Engineer: What is the target?

Analyst: The integrase catalytic domain of the Gag-Pol polyprotein from Walleye dermal sarcoma virus. The site is a largely helical surface mixing hydrophobic and charged side chains. All structures and outcomes here are computed predictions, and none comes from an assay.

Engineer: The target sequence is: LPSRPFAHLQIDFVQMCVKKPMYALVIIDVFSKWPEIIPCNKEDAKTVCDILMKDIIPRWGLPDQIDSDQGTHFTAKISQELTHSIGVAWKLHCPGHPRSSGIVERTNRTLKSKIIKAQEQLQLSKWTEVLPYVLLEMRATPKKHGLSPHEIVMGRP

The starting binder, with three helices, is: SRREEIRRDAKELTRRLIASDGAKEAYEYIKAARKIAEKLGNDEFALKLDFMEEFALEQIKRENQ

Modelled complex:
């Protein structure tokens, strides 16, 4: 179990369409369930590393653990790319479990459904146009114990 | 009241977005979300986003002083 927000991340790619941007990288903080959703065009370890270095690590610090359903080869590549990019020794645990807790899978289904619904209702051609709405709605929506992800992350005075 | 509750939630979420992205980026992201919420008729969330937009703009103005 994670000891603090953003120490333990689960990641997965979701294919959103056949035109660019084709994919979303979904990153979920296991502690708070806070989602990050970043459009991208490749499903490789370098893309994950670039997004982590640009969008996650500067804001949240270095994670202790990253899970992925894509297996040990993929997570090892992520660790190698991050170590190279950072240039200092850093211990990152990337387990190769084929099973996740299902958090990212459920989040991916919810994300895709919300995007498609909003895109259809507004008749938008680009799925990324609805991301601000969908992402903020997910962050502000209470989870099953009545707290939203932002309330969990910001719960201290 | 419900309105005060929404405003309180909006303030906290806005602080979080500003800490993550900076005030200008947060403001633009909130504004884009509010326009979509209004078009979709999600009135309560649009109100929350209205408050959030105000808080982000206030922060931008403070930073420009």
């Amino acid at each position: 179990l994670p000891s603090r927000p953003f120490a333990h991340l689960q990641i997965d790619f979701v294919q959103m369409c056949v035109k660019k941007p084709m994919y979303a990288l979904v990153i979920i903080d296991v502690f708070s369930k806070w989602p990050e959703i970043i459009p991208c065009n490749k499903e490789d370890a370098k893309t994950v590393c670039d997004i982590l270095m640009k969008d996650i690590i500067p804001r949240w610090g270095l994670p202790d653990q990253i899970d992925s359903d894509q297996g040990t080869h993929f997570t090892a590549k992520i660790s190698q790319e991050l170590t190279h990019s950072i240039g200092v020794a850093w211990k990152l645990h990337c387990p190769g479990h084929p099973r996740s807790s299902g958090i990212v899978e459920r989040t991916n289904r919810t994300l895709k459904s919300k995007i498609i619904k909003a895109q259809e209702q507004l008749q938008l051609s680009k799925w990324t146009e609805v991301l601000p709405y969908v992402l903020l709605e997910m962050r502000a929506t209470p989870k099953k114990h009545g707290l939203s992800p932002h309330e969990i992350v910001m719960g201290r005075p | 009241s419900r309105r005060e509750e929404i405003r309180r939630d909006a303030k906290e979420l806005t602080r979080r977005l500003i800490a993550s992205d900076g005030a200008k980026e947060a403001y633009e992201y909130i504004k884009a979300a509010r326009k979509i919420a209004e078009k979709l008729g999600n009135d309560e969330f649009a109100l929350k986003l209205d408050f959030m937009e105000e808080f982000a703009l206030e922060q931008i103005k403070r930073e420009n002083q």

How do they meet?

Analyst: The binder's first helix lies against target Trp34, Arg59, Trp60 and His150. Its second and third helices cover a stretch running from target Ala118 to Glu137. Every change is to the binder, and each variant is compared with the reference, the best design so far.

Engineer: Claim: the variant with glutamine in place of Asp21, methionine in place of Lys39 and isoleucine in place of Leu49 binds better than the start. Agree or disagree?

Analyst: Disagree; it is predicted to bind far worse, with no reliable pose. In the reference, Asp21 forms a salt bridge with target Arg59, Lys39 rests on target Leu122, and Leu49 grazes target Leu136. Neutral glutamine cannot keep the charge pairing, a plausible cost, though the three changes are inseparable.

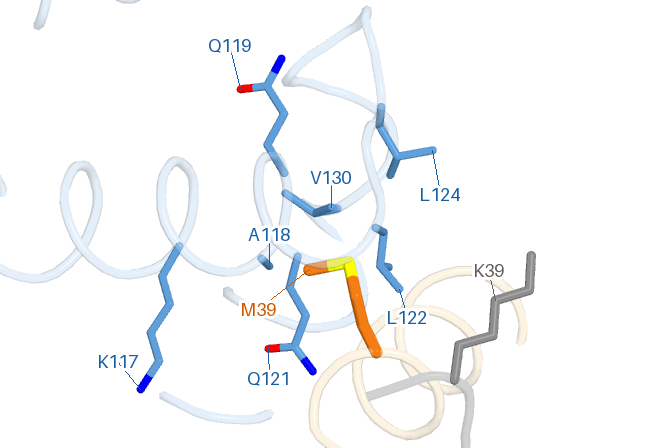
Methionine in place of Lys39, overlaid on the reference pose near target Gln121 and Leu122, with the old side chain gray, the new one orange and target residues blue. Here and below, any dashes link polar atoms that lie close in one sampled model; only those that persist from model to model count as bonds in the text.

Engineer: What is the expected outcome of alanine in place of Glu25, histidine in place of Lys39 and valine in place of Leu40?

Analyst: Probably much diminished binding, and the placement becomes uncertain. Glu25 has no lasting contact, whereas Leu40 nestles among target Ala118, Gln121, Leu122 and Tyr133. Shorter valine may not reach them all, and histidine may fit target Leu122 less well than flexible lysine.

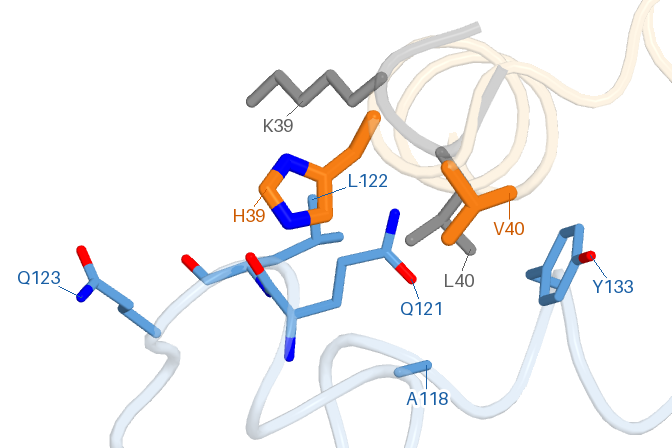
Valine in place of Leu40 and histidine in place of Lys39, overlaid near target Gln121, Leu122 and Tyr133.

Engineer: Weaker or stronger: histidine in place of Asp9 with arginine in place of Ala37?

Analyst: Much weaker in the prediction, with no settled pose. Replacing Asp9 removes a negative charge near target Glu151, which ought to help. But Ala37 sits against target Tyr133, where a long, charged arginine may not fit.

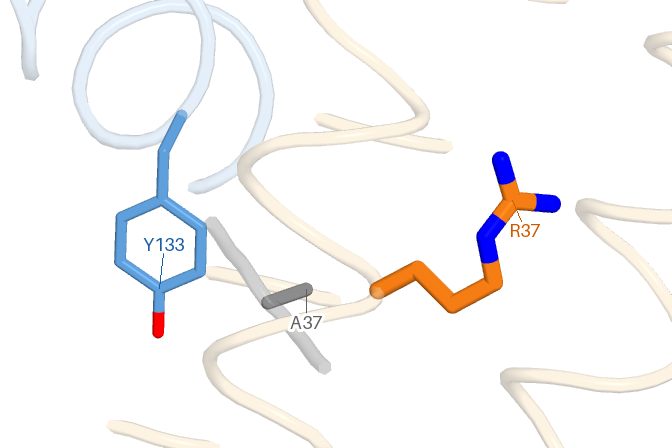
Arginine in place of Ala37, overlaid beside target Tyr133.

Engineer: Would you agree that lysine in place of Tyr29 with tyrosine in place of Ile36 makes a better binder?

Analyst: No; predicted binding is far worse, and no dependable complex emerges. Tyr29 covers target Pro132, Leu135 and Leu136, while Ile36 meets target Val130 and Tyr133. Putting a charge on the first hydrophobic patch or a bulky ring on the second could each be responsible.

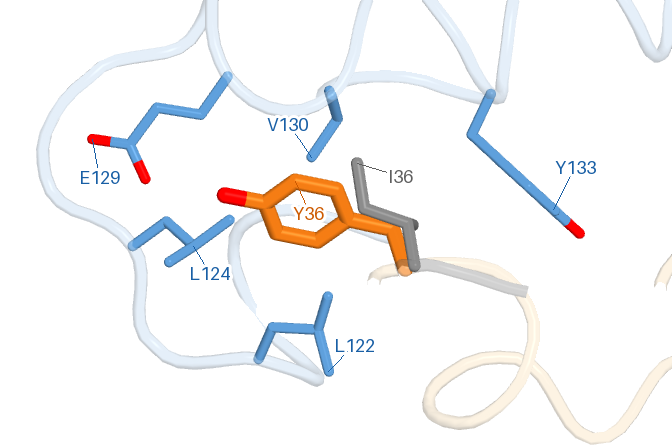
Tyrosine in place of Ile36, overlaid near target Val130 and Tyr133.

Engineer: What should we expect from serine in place of Tyr29, valine in place of Ile36 and methionine in place of Phe45?

Analyst: Probably diminished binding, again without a trustworthy pose. Phe45, on the third helix, lies against target Tyr133, Leu136 and Glu137, so all three changes touch the interface. Small, polar serine gives up the most hydrophobic surface, making it a reasonable suspect.

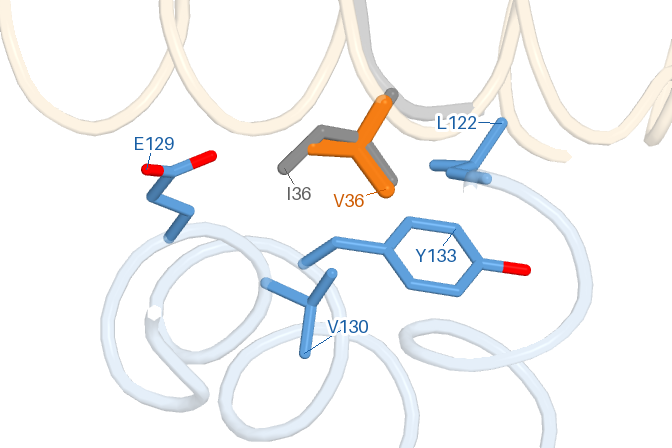
Valine in place of Ile36, with target Val130 and Tyr133.

Engineer: Weaker or stronger: tryptophan in place of Asp9 with serine in place of Arg16?

Analyst: Neither, by prediction. Trp9 removes the like-charge pairing, lies against target Ala140, His150 and Glu151, and hydrogen bonds to Glu151. Arg16 spans target Trp34, Trp60, Val153 and Met154, but serine keeps only Met154. Elsewhere, binder Ile36 gains target Leu122, while binder Leu13 and Tyr29 lose target Trp34 and Leu135 respectively. Gains and losses may cancel, and the reference stands.

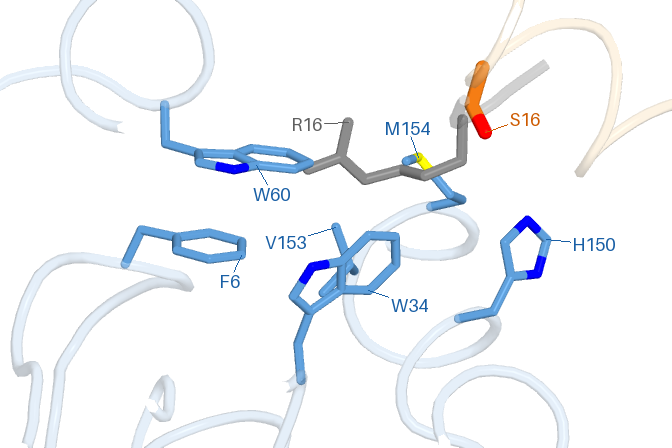
Serine in place of Arg16, with target Trp34, Trp60, Val153 and Met154.

Engineer: Claim: asparagine in place of Leu40 with tryptophan in place of Phe45 improves binding. Agree or disagree?

Analyst: Disagree; computed binding is far worse, and the pose is unresolved. Asparagine brings a polar amide to leucine's mostly hydrophobic niche, and tryptophan may be too wide for the space by target Tyr133 and Leu136.

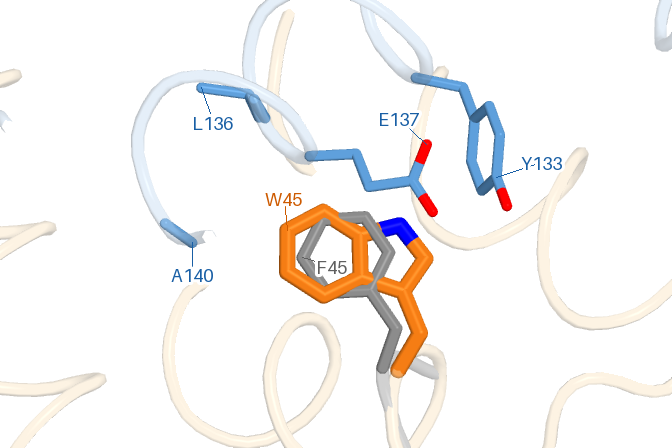
Tryptophan in place of Phe45, overlaid near target Tyr133, Leu136 and Glu137.

Engineer: What is the expected outcome of leucine in place of Tyr29 with valine in place of Ile36?

Analyst: Probably improved binding, so this becomes the reference. Leu29 keeps target Pro132 and Leu136 while giving up Leu135, and Val36 retains target Val130 and Tyr133. Smaller side chains that stay hydrophobic may let the second helix seat better, though neither change earns the credit alone. Valine also appeared in the weaker variant with Ser29, so it probably isn't the trouble there.

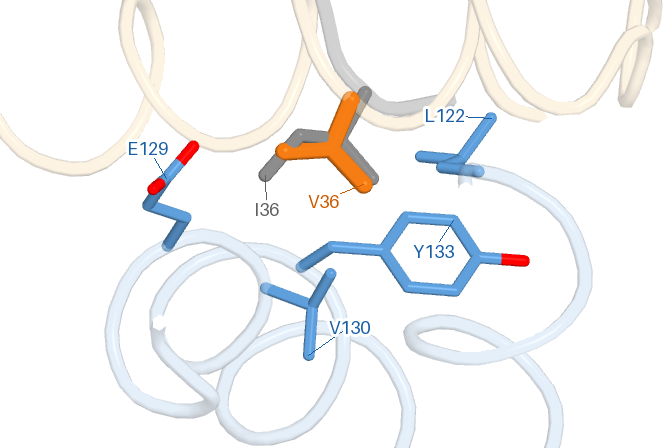
Valine in place of Ile36, beside target Leu122, Val130 and Tyr133.

Engineer: Weaker or stronger: aspartate in place of Ala37?

Analyst: Far weaker, as modelled, with no convincing pose. This lone change replaces the methyl group against target Tyr133 with a carboxylate. Together with the arginine variant, it suggests a snug spot that tolerates added size or charge poorly.

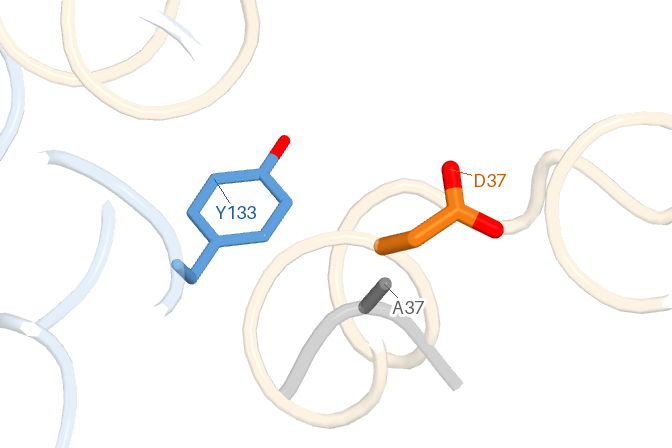
Aspartate in place of Ala37, overlaid beside target Tyr133.

Engineer: Suppose I claim better binding for lysine in place of Arg15, tyrosine in place of Phe45 and methionine in place of Leu49. Do you agree?

Analyst: I disagree; it is predicted to bind worse. Lys15 loses a marginal contact with target Arg156, and Met49 settles onto target Leu136. Tyr45 keeps target Tyr133 and Glu137 and hydrogen bonds to the backbone of Leu136 and Glu137, but no longer packs against Leu136. The new bonds may not repay the cost of stripping water from a hydroxyl.

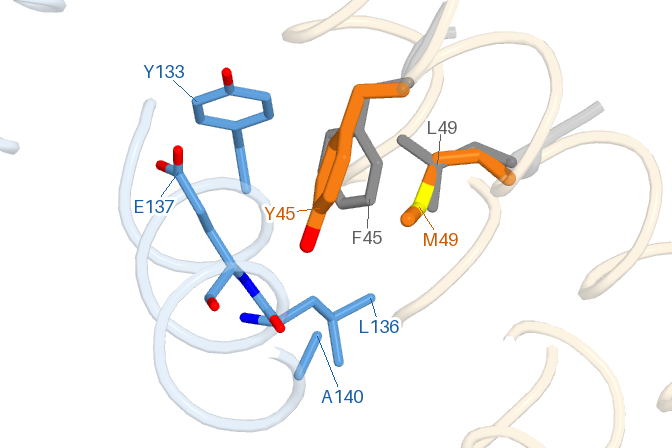
Tyrosine in place of Phe45 and methionine in place of Leu49, with target Tyr133, Leu136 and Glu137.

Engineer: What is the likely effect of isoleucine in place of Ala33?

Analyst: Probably greatly diminished binding, with no firm placement. Ala33 is tucked against target Pro132, Tyr133 and Leu136. Isoleucine is hydrophobic too, so the likely problem is its branched bulk pushing the helix away.

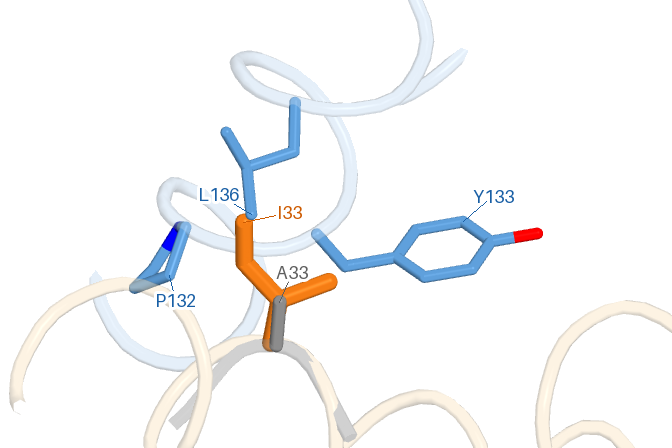
Isoleucine in place of Ala33, overlaid among target Pro132, Tyr133 and Leu136.

Engineer: Weaker or stronger: arginine in place of Ala19 with methionine in place of Phe45?

Analyst: Neither; predicted binding is about equal, and the reference stays. Position 19 makes no persistent contact either way. Met45 preserves the packing on target Tyr133, Leu136 and Glu137, suggesting that a flexible hydrophobic chain can stand in for the ring.

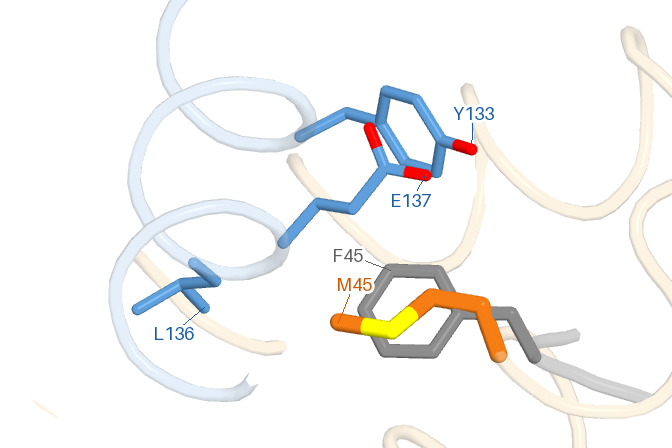
Methionine in place of Phe45, with target Tyr133, Leu136 and Glu137.

Engineer: Claim: leucine in place of Ala32, valine in place of Leu40 and isoleucine in place of Asn42 give a better binder. Agree or disagree?

Analyst: Disagree; the prediction is far worse, and the binder finds no clear position. Leucine may crowd target Pro132, which Ala32 touches. Valine shortens the side chain at 40, and isoleucine cannot make the hydrogen bond from Asn42, in the binder's loop, to target Tyr133. Any of these could matter.

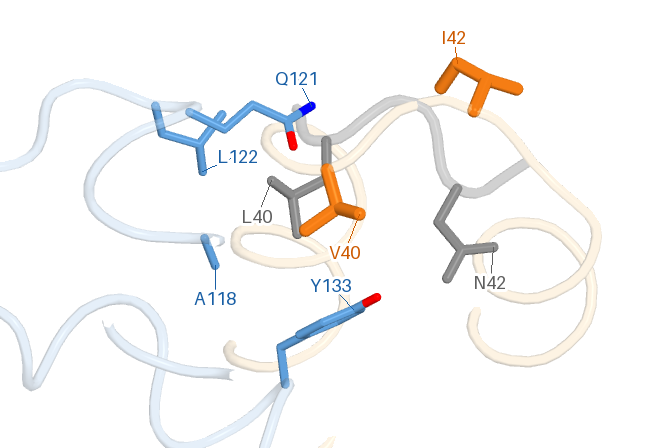
Valine in place of Leu40 and isoleucine in place of Asn42, overlaid near target Gln121 and Tyr133.

Engineer: What is the expected outcome of lysine in place of Arg16 with phenylalanine in place of Asn42?

Analyst: Probably much diminished binding, without a credible pose. In this reference Arg16 rests only on target Met154, and lysine keeps its charge. Phenylalanine forfeits the hydrogen bond to target Tyr133 and adds bulk, so it seems the likelier cause.

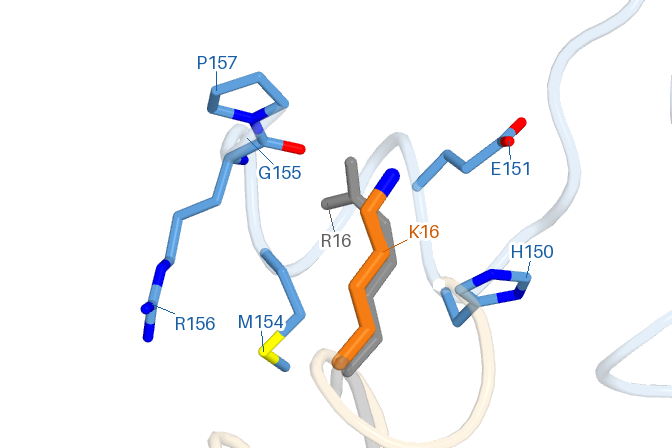
Lysine in place of Arg16, overlaid near target His150 and Met154.

Engineer: Weaker or stronger: valine in place of Leu40 on its own?

Analyst: Far weaker by computation, with the pose left uncertain. Besides its packing, Leu40 makes a backbone hydrogen bond to target Gln121. Valine has less reach and suits helices less well, so it may disturb both. This change could by itself account for the earlier variants containing it.

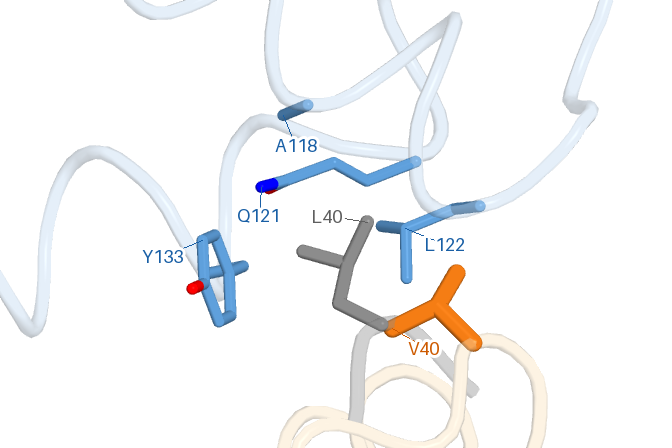
Valine in place of Leu40, with target Ala118, Gln121, Leu122 and Tyr133.

Engineer: Agree or disagree: methionine in place of Ala19 makes a better binder?

Analyst: Agree, it is predicted to bind better and becomes the reference. Like alanine, Met19 has no sustained contact with the target. Neighboring binder Ser20 gains a backbone hydrogen bond to target Arg59, so the effect may be indirect, but the contacts don't fully explain it.

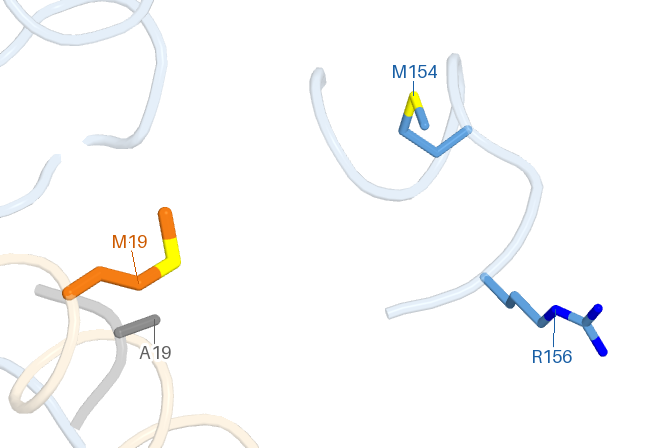
Methionine in place of Ala19, with target Met154 and Arg156.

Engineer: What do you expect from aspartate in place of Lys24 with arginine in place of Lys39?

Analyst: Probably sharply diminished binding, with no reliable docking. Lys24 makes no regular target contact, though reversing its charge might unsettle the binder itself. Arginine's broader tip might sit poorly on target Leu122. The contacts leave the cause open.

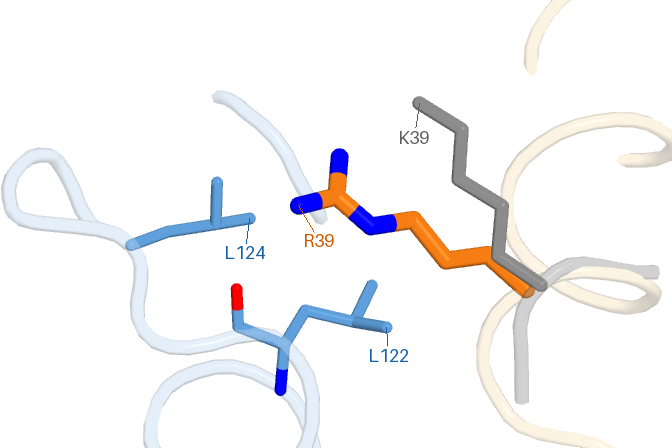
Arginine in place of Lys39, overlaid near target Leu122 and Leu124.

Engineer: Weaker or stronger: arginine in place of Met19, aspartate in place of Asn42 and phenylalanine in place of Lys48?

Analyst: Stronger, as predicted, and all three carry forward. Asp42 keeps the hydrogen bond to target Tyr133 and also packs against it, despite the like charge of nearby target Glu137. Phe48 rests on target Ala140, which lysine only brushes. Arg19 makes no steady contact, while binder Ser20 trades its backbone bond to target Arg59 for packing on target Trp60. The added packing may explain the gain, but no change is isolated.

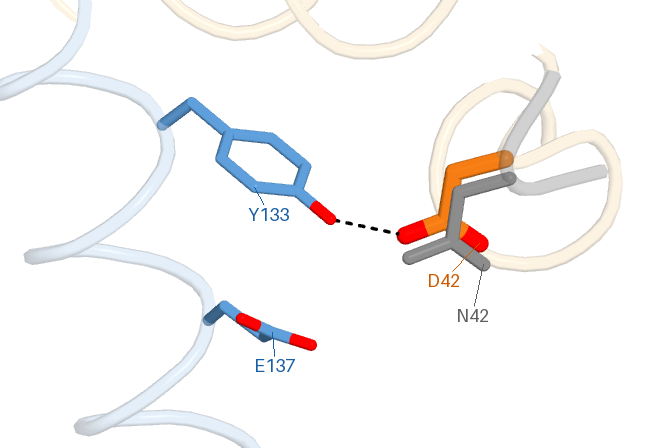
Aspartate in place of Asn42, with target Tyr133 and Glu137.

Engineer: Which design is best overall?

Analyst: That one, which differs from the start by Arg19, Leu29, Val36, Asp42 and Phe48. It is predicted to bind far better than the start, with a confidently modelled interface. Its sequence is: SRREEIRRDAKELTRRLIRSDGAKEAYELIKAARKVAEKLGDDEFALFLDFMEEFALEQIKRENQ

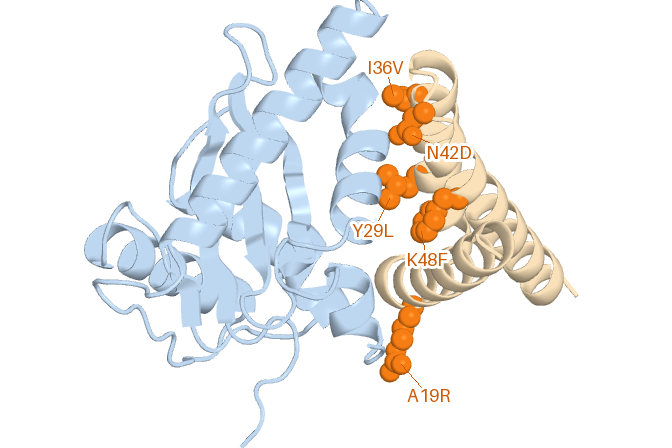
The final complex, with the target pale blue, the binder pale orange and side chains that differ from the start as orange spheres.

Engineer: So what does this target want from a binder?

Analyst: The predictions favor a close hydrophobic fit around target Pro132, Tyr133 and Leu136. On the binder, that means alanine at 33 and 37, leucine at 40, and modest hydrophobic side chains such as Leu29 and Val36. Phenylalanine or methionine suits 45. Position 42 appears to want a small hydrogen-bonding partner for target Tyr133, and Phe48 extends the interface to target Ala140.

At the other end of the site, the best model has binder Leu13 and Arg16 against target Trp34, and binder Ser20 and Asp21 pairing with target Arg59.

The clearest things to avoid are bulk at 33, aspartate at 37 and shortening Leu40 to valine. Polar residues at 29, larger rings at 45, hydrophobic residues at 42, and replacing Asp21 or Lys39 also fare poorly in the predictions, but only alongside other changes, so those warnings are less certain.